The target is a DNA starvation/stationary phase protection protein from Paenibacillus sp. YN15. Its binding site spans several helices and adjoining loops, mixing charged side chains, hydrophobic patches and exposed backbone.

Target sequence: MLKTDPRADLKPVLESLNQQVAEWTVLYMKWHHFHWYLTGENFFTLHEKFEQLYNEAALNLDELAERMLALDGAPASTLKECLSLAAVKEATGKESPDQMVESAWKDLEYIAGELSKGIELADEHKDDPTADMLTGLKGKVEKHIWMLKSYLK

The binder, an antibody Fv, starts as: VH: EVKLVESGGDLVKPGGSLKLSCAASGFTFSTYWMSWVRQTPDKRLEWVATIVQNGSNEYYPDSVKGRFTISRDNAKNTLYLQMSSLKSEDTAMYYCARQFYYSRFTLGYWGQGTTVTVSS VL: DIELTQSPSSLTVTAGEKVTMSCKSSQSLENPSINVNSLTWYQQKPGQPPKLLIYWADTRHSGVPDRFTGSGSGRDFTLTISSVQAEDLAVYYCQNSLSPLGTFGAGTKLELK

Predicted complex (target, then binder):
Amino acid sequence: MLKTDPRADLKPVLESLNQQVAEWTVLYMKWHHFHWYLTGENFFTLHEKFEQLYNEAALNLDELAERMLALDGAPASTLKECLSLAAVKEATGKESPDQMVESAWKDLEYIAGELSKGIELADEHKDDPTADMLTGLKGKVEKHIWMLKSYLK
Amino acid sequence: EVKLVESGGDLVKPGGSLKLSCAASGFTFSTYWMSWVRQTPDKRLEWVATIVQNGSNEYYPDSVKGRFTISRDNAKNTLYLQMSSLKSEDTAMYYCARQFYYSRFTLGYWGQGTTVTVSS
Amino acid sequence: DIELTQSPSSLTVTAGEKVTMSCKSSQSLENPSINVNSLTWYQQKPGQPPKLLIYWADTRHSGVPDRFTGSGSGRDFTLTISSVQAEDLAVYYCQNSLSPLGTFGAGTKLELK
Repeated sequence: MLKTDPRADLKPVLESLNQQVAEWTVLYMKWHHFHWYLTGENFFTLHEKFEQLYNEAALNLDELAERMLALDGAPASTLKECLSLAAVKEATGKESPDQMVESAWKDLEYIAGELSKGIELADEHKDDPTADMLTGLKGKVEKHIWMLKSYLK
Repeated sequence: EVKLVESGGDLVKPGGSLKLSCAASGFTFSTYWMSWVRQTPDKRLEWVATIVQNGSNEYYPDSVKGRFTISRDNAKNTLYLQMSSLKSEDTAMYYCARQFYYSRFTLGYWGQGTTVTVSS
Repeated sequence: DIELTQSPSSLTVTAGEKVTMSCKSSQSLENPSINVNSLTWYQQKPGQPPKLLIYWADTRHSGVPDRFTGSGSGRDFTLTISSVQAEDLAVYYCQNSLSPLGTFGAGTKLELK
């Protein structure tokens, strides 16, 4: 079998995308928990920030899953499946407001690292549309990391 | 190329503590999940800890949960395993292992190992 | 937990012979999302750490000779060495790679007569 077509074996790219689908699905629910249970003097600001974050998580997971479908993959699509694949842990229910913010930026930093690997895999397989999508997402994630870390200074 | 060098294995008494180190080189350490896997004297392999690339999340089997802590220092390219409340069944060769590039839960590279012996 | 049963526990063969060994899983290792079976084979030569041999049940790692072939799906997997060479003396382990902390089989030891 000739393996000269770099798109003939997109399994590593699909694995990266499926991981992202699972991670953003868990984050969607986790950041709803933070949005609902947040208390304290910074309530209005953080309430709005976590709403922004979970709305972006919903958009991100949909775009990632549809990219998988365009590549003939089958995205994870049950909560049980997503929870089993994701490395991001669910909310504990005991986080203080500052711990919620710390949890969010650390999870996003993890996501940015996984996005970097996905970009490399996509480039290696000459999947330019996936590389471009993940690059754009990484930039947005890094901006959120900067804002969340700045809040904790 | 990829090199993983474990150190810190020793003879310890039951209930004791020990910290293992793994020096990594030949790859971008901060982009890979890292793991500890042990091989007991009967040659069975057990995966005992995994940490994601930025250290935000860790995995442990029930056999070591609460007693072992995996950590990493990405500035020093070093992986650690802090072991406490050691038992005789923890006697093993401890390998540092790196996540495989193409398959997420496959261990692509393994170090030479460091021996931990827990004995009275 | 997913249990992996390897058989036989040991094999003694003559150089040049075809060798087949089995790994059976208590649960399916299929990953339909990316169309793979998440079973990994490692080779451990005497005095050495394990080395990655085959991933996704049937895909050889870079540098692994063509005489090594992984096959199977679902719960039943096979590693075949088409013509055993002296350097293939090792213990072969399968591993569940469907999830983190995946379990290992007990190993199949390959010896030469």

Every structure and binding change here is a computational prediction, not an observation. Numbering is sequential along each chain. Binder residues are marked heavy or light, and unmarked residues are the target's. Each variant is built on and compared with the parent, the best design so far.

## Variant 1

Heavy Asn54 hydrogen-bonds to Glu109 and the Lys106 backbone and lies against Tyr110. Heavy Gln99 grazes Lys117, and light Ile34 contacts Leu14 and Glu15. Is the effect of heavy N54M and Q99E with light I34V on affinity enhancing, neutral or detrimental?

Prediction: Strongly detrimental. Heavy Glu99 pairs with Lys117 and light Val34 keeps its neighbours, but heavy Met54 merely rests against Glu109. Its missing hydrogen bonds may outweigh the new salt bridge.

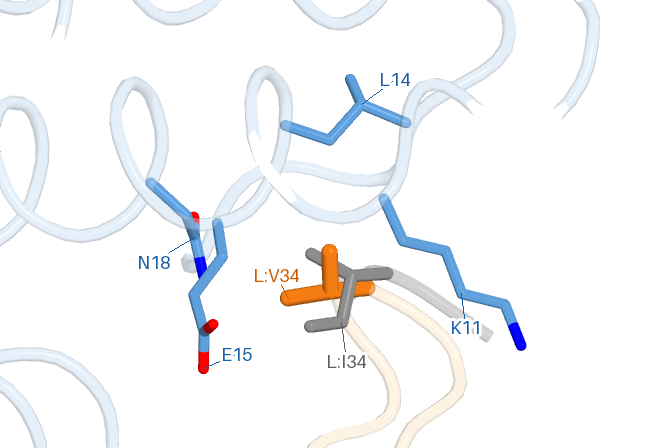
Light I34V beside Lys11, Leu14 and Glu15, with the old side chain gray, the new orange and target residues blue. In every panel, a dashed line is a polar contact in that particular model; the text counts only contacts that most of the models share.

## Variant 2

Heavy Gln53 hydrogen-bonds to Glu114 and the Tyr110 backbone, light Ser33 to Asn18, Glu81 and the Ala74 backbone. Do heavy Q53M and light S33Q confer improved recognition?

Prediction: No, recognition worsens greatly. No reliable bound structure emerges. Methionine cannot replace glutamine's hydrogen bonds, and glutamine may overfill serine's space, so either could be responsible.

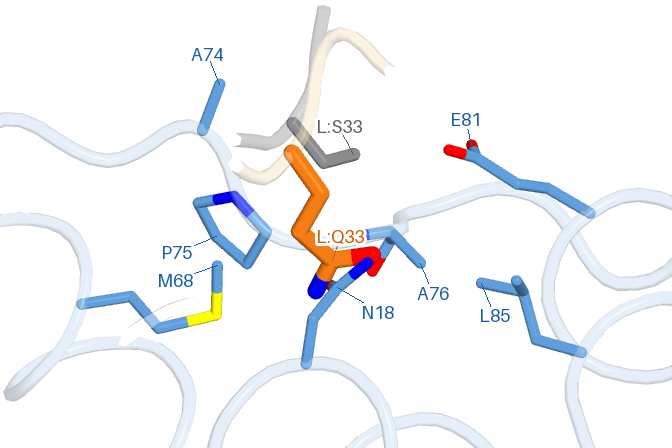
Light S33Q, overlaid on the parent's pose, near Asn18, Ala74 and Glu81.

## Variant 3

Heavy Asn54 bonds to Lys106 and Glu109, while heavy Tyr101 lies against Lys117 and Leu121. Do heavy N54Y and Y101M improve binding?

Prediction: No, they make binding worse. Both replacements pack against the target, but both positions lose their hydrogen bonding, which packing apparently cannot repay.

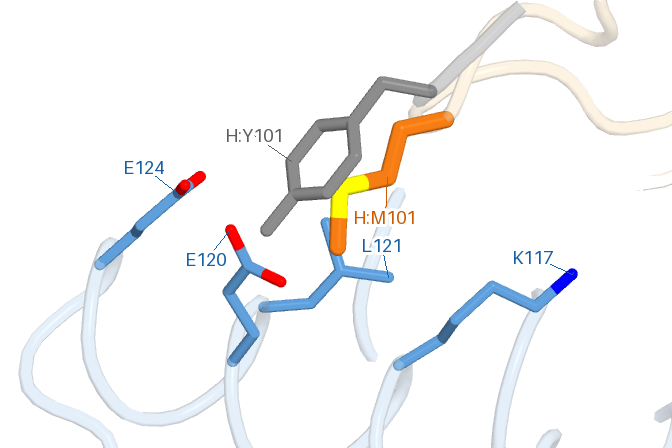
Heavy Y101M near Lys117, Glu120 and Leu121.

## Variant 4

Heavy Gln99 grazes Lys117, heavy Tyr102 contacts Pro12, Leu121 and Glu124, and light Pro100 has no lasting contact. Do heavy Q99R and Y102D with light P100K leave binding unchanged?

Prediction: No, binding goes up, and this becomes the parent. Heavy Arg99 forms a salt bridge with Glu114, and light Lys100 hydrogen-bonds to the backbone of Leu83, Ser84 and Ala86. Heavy Asp102 retains only Pro12. The gain plausibly comes from putting two nearly idle positions to work.

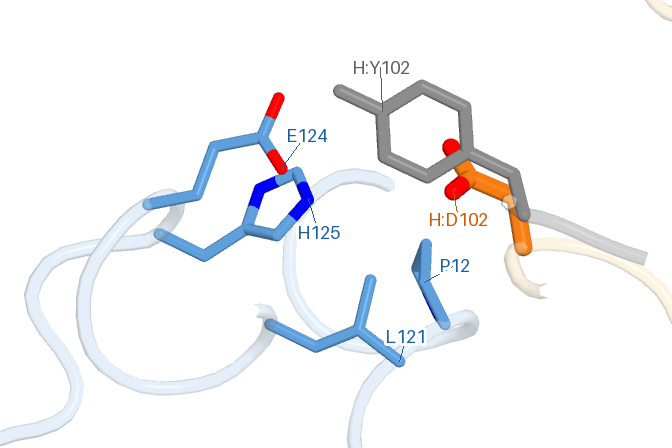
Heavy Y102D near Pro12, Leu121 and Glu124.

## Variant 5

Heavy Trp33 covers Ala87 and Tyr110 and, like heavy Tyr101, hydrogen-bonds to Glu114. Light Asn31 bonds to Glu15. Will heavy W33K and Y101W with light N31H let the binder engage more strongly?

Prediction: No, far less strongly. The complex cannot be modelled with confidence. Losing the broad ring of heavy Trp33 is a reasonable suspect, though not tested alone.

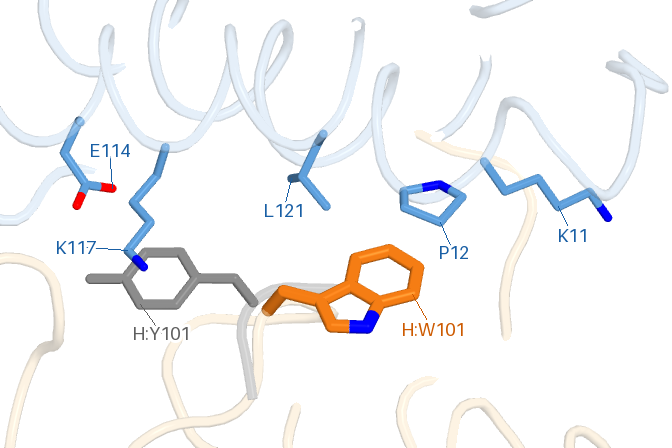
Heavy Y101W, overlaid on the parent's pose, near Glu114, Lys117 and Leu121.

## Variant 6

Heavy Asp102 touches Pro12, heavy Ser103 brushes Glu15, and light Ser33 bonds to Asn18 and Ala74. Does combining heavy D102M and S103R with light S33T enhance binding?

Prediction: No, it sharply reduces binding. Light Thr33 keeps those bonds, heavy Arg103 adds little, and heavy Met102 moves to Lys117 and Leu121. Nearby hydrogen bonds to Glu114 and Lys117 vanish, suggesting that the longer side chains disturb their neighbours.

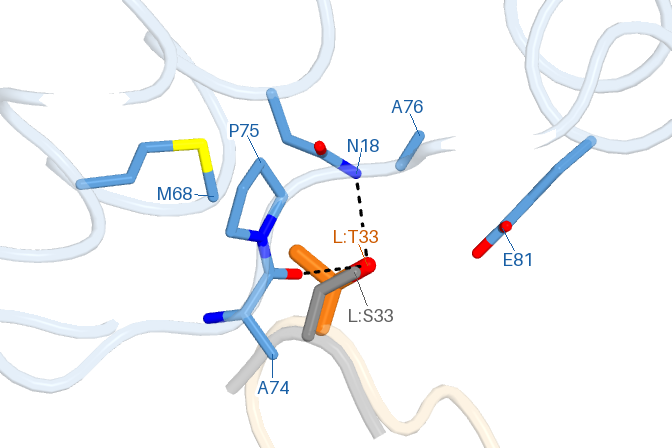
Light S33T near Asn18, Ala74 and Glu81.

## Variant 7

Heavy Arg104 forms a salt bridge with Glu15 and touches Leu85, while light Ala57 has no regular partner. How would you classify heavy R104W with light A57D: enhancing, neutral or detrimental?

Prediction: Roughly neutral, so the parent stays. Heavy Trp104 keeps a backbone hydrogen bond to Glu15 and lies against Glu15, Gln19 and Leu85, perhaps offsetting the lost salt bridge. Light Asp57 remains unengaged.

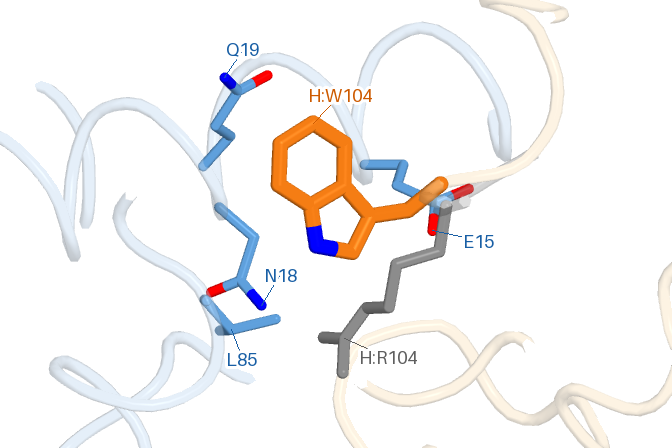
Heavy R104W near Glu15, Gln19 and Leu85.

## Variant 8

Heavy Tyr101 contacts Glu114 and Lys117, and heavy Arg104 still pairs with Glu15. Do heavy Y101E and R104I confer improved recognition?

Prediction: Yes, recognition improves, and both mutations carry forward. Heavy Ile104 fits against Glu15 and Gln19, while heavy Glu101 only skims Leu121. The benefit may be indirect: heavy Asn57 gains Val88 and Asp107 as partners, and heavy Glu58 gains a salt bridge to Lys89.

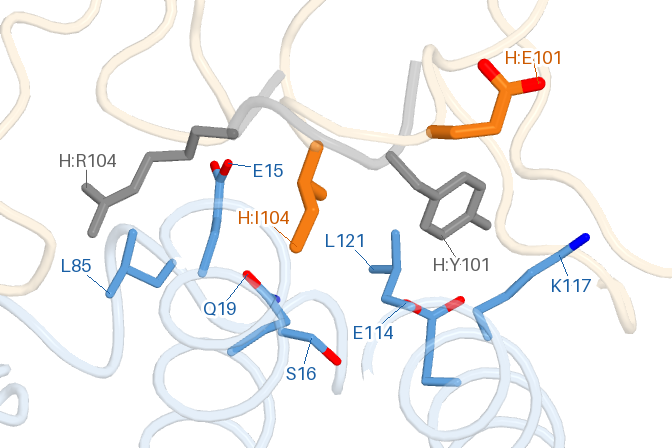
Heavy R104I and Y101E near Glu15, Gln19, Lys117 and Leu121.

## Variant 9

Heavy Ser56 touches Lys106, heavy Glu58 pairs with Lys89, and heavy Ile104 meets Glu15 and Gln19. Do heavy S56P, E58L and I104L improve binding?

Prediction: No, they make binding much worse. The replacements keep their partners, but heavy Leu58 cannot form the salt bridge. That loss probably matters, and proline may also distort the loop, since heavy Gln53 and Asn54 each give up some contact with Tyr110.

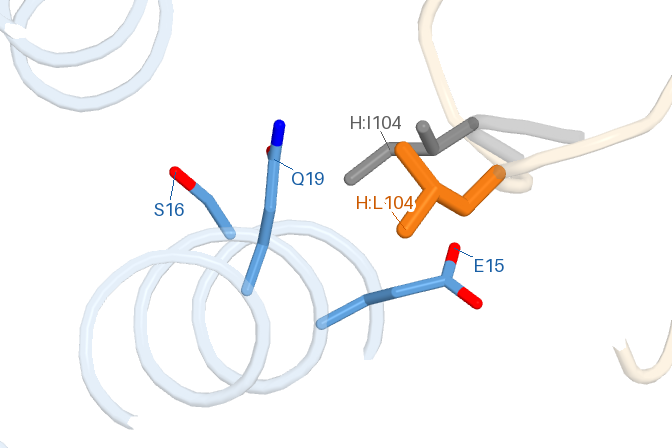
Heavy I104L near Glu15, Ser16 and Gln19.

## Variant 10

Heavy Asn54 bonds to Lys106 and Glu109, heavy Ser103 brushes Glu15, and heavy Ile104 rests on Glu15 and Gln19. Do heavy N54K, S103K and I104K leave binding unchanged?

Prediction: No, binding goes down steeply. Without a trustworthy bound model, the cause is uncertain. Nearby target glutamates are apparently not enough to make these lysines welcome together.

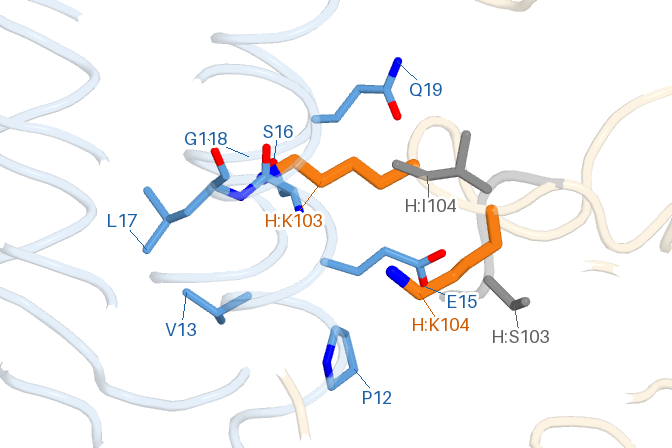
Heavy I104K and S103K, overlaid on the parent's pose, near Pro12, Glu15 and Gln19.

## Variant 11

Heavy Glu58 holds Lys89, light Pro32 grazes Ala74, and light Ala57 is unengaged. Will heavy E58D with light P32I and A57D let the binder engage more strongly?

Prediction: Yes, more strongly, giving a new parent. Heavy Asp58 preserves the salt bridge, light Ile32 and Asn35 now hydrogen-bond to Thr4, and light Asp57 finds no partner. Removing proline frees a backbone NH and may let the loop settle against the target's N-terminal stretch.

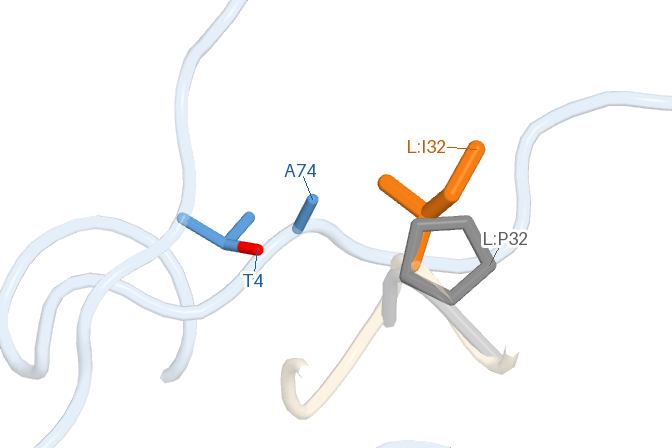
Light P32I near Thr4 and Ala74.

## Variant 12

Heavy Ile104 meets Glu15 and Gln19, light Asn35 bonds to Thr4 and Lys11, and light Val36 touches Lys11. Does heavy I104R with light N35E and V36Y enhance binding?

Prediction: No, it reduces binding. Heavy Arg104 pairs with Glu114 and light Tyr36 bonds to Glu15, but light Glu35 disengages and light Ile32 loses Thr4. Releasing the N-terminal stretch seems to cost more than these additions return.

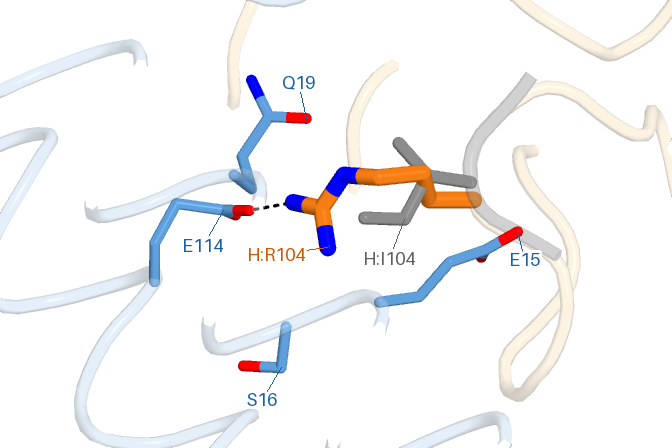
Heavy I104R near Glu15, Gln19 and Glu114.

## Variant 13

Heavy Asp102 touches Pro12, and light Lys100 bonds to the backbone of Leu83, Ser84 and Ala86. Is heavy D102E with light K100E enhancing, neutral or detrimental?

Prediction: Detrimental. Heavy Glu102 approaches the like-charged Glu124, and light Glu100, whose carboxylate cannot donate hydrogen bonds to backbone carbonyls, keeps only glancing contact. Both probably contribute.

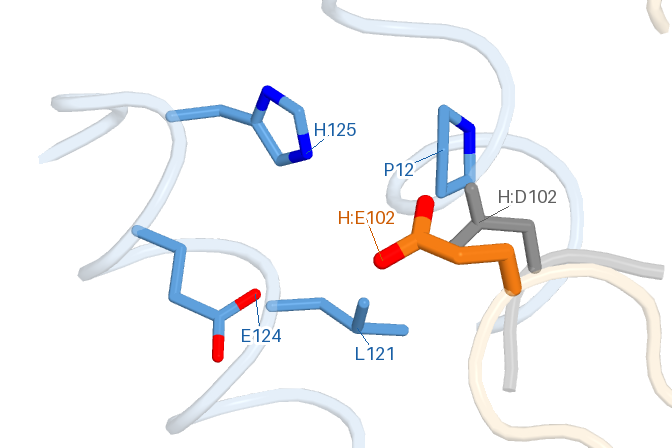
Heavy D102E near Pro12, Leu121 and Glu124.

## Variant 14

Heavy Val52 touches Tyr110, heavy Asp102 touches Pro12, and light Asn35 holds Thr4 and Lys11. Do heavy V52L and D102Y with light N35R confer improved recognition?

Prediction: No, recognition worsens. Heavy Leu52 adds Ala87, heavy Tyr102 regains Leu121 and Glu124, and light Arg35 trades its partners for Asp72. However, heavy Trp33 loses Glu114 and heavy Tyr32 loses its hydrogen bond to Lys117, so the added bulk may displace more useful contacts.

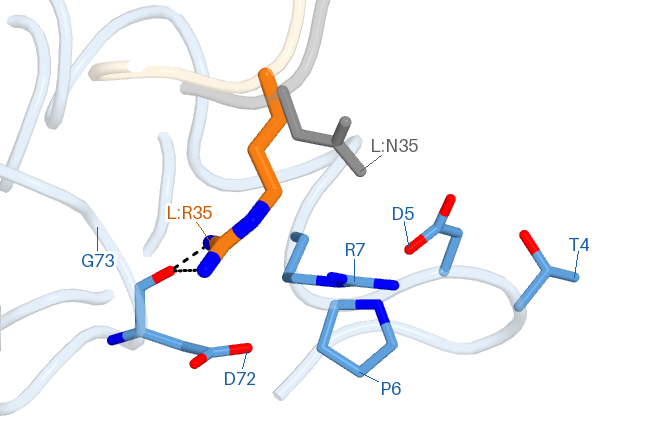
Light N35R near Thr4 and Asp72.

## What the target wants

Variant 11 is the best design, with far better predicted binding than the start. It carries heavy E58D, Q99R, Y101E, Y102D and R104I, and light P32I, A57D and P100K.

Final sequence: VH: EVKLVESGGDLVKPGGSLKLSCAASGFTFSTYWMSWVRQTPDKRLEWVATIVQNGSNDYYPDSVKGRFTISRDNAKNTLYLQMSSLKSEDTAMYYCARRFEDSIFTLGYWGQGTTVTVSS VL: DIELTQSPSSLTVTAGEKVTMSCKSSQSLENISINVNSLTWYQQKPGQPPKLLIYWDDTRHSGVPDRFTGSGSGRDFTLTISSVQAEDLAVYYCQNSLSKLGTFGAGTKLELK

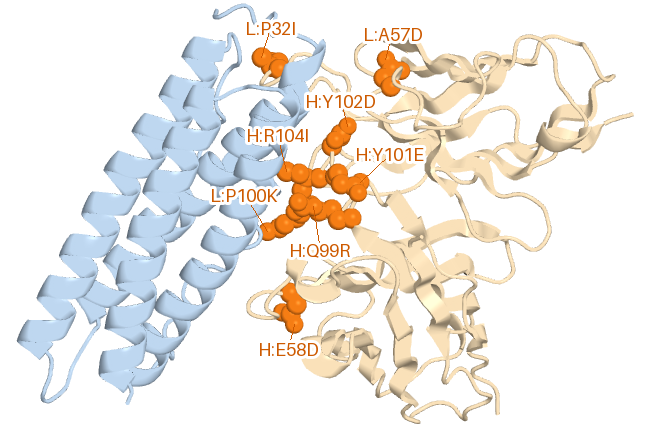
The final complex, with the target pale blue, the binder pale orange and side chains that differ from the start as orange spheres.

Because the mutations come in groups, preferences at single positions are inferences. On the heavy chain, the predictions favor aromatic Trp33 and the amides Gln53 and Asn54, all gathered around the target's Tyr110. They favor opposite charges where these actually meet: heavy Arg99 with Glu114, and an acid at heavy position 58 with Lys89. Short aspartate suits heavy position 102, and isoleucine at heavy position 104 fits Glu15 and Gln19 without needing a charge.

The predictions also favor reaching the target's exposed backbone, with small light Ser33 at Ala74, light Asn35 at Thr4 and light Lys100 around Ser84. They disfavor stripping away these hydrogen-bond donors, extending an acid toward Glu124, and adding bulk or charge that wins a local contact while unsettling those around Glu114, Lys117 or Thr4.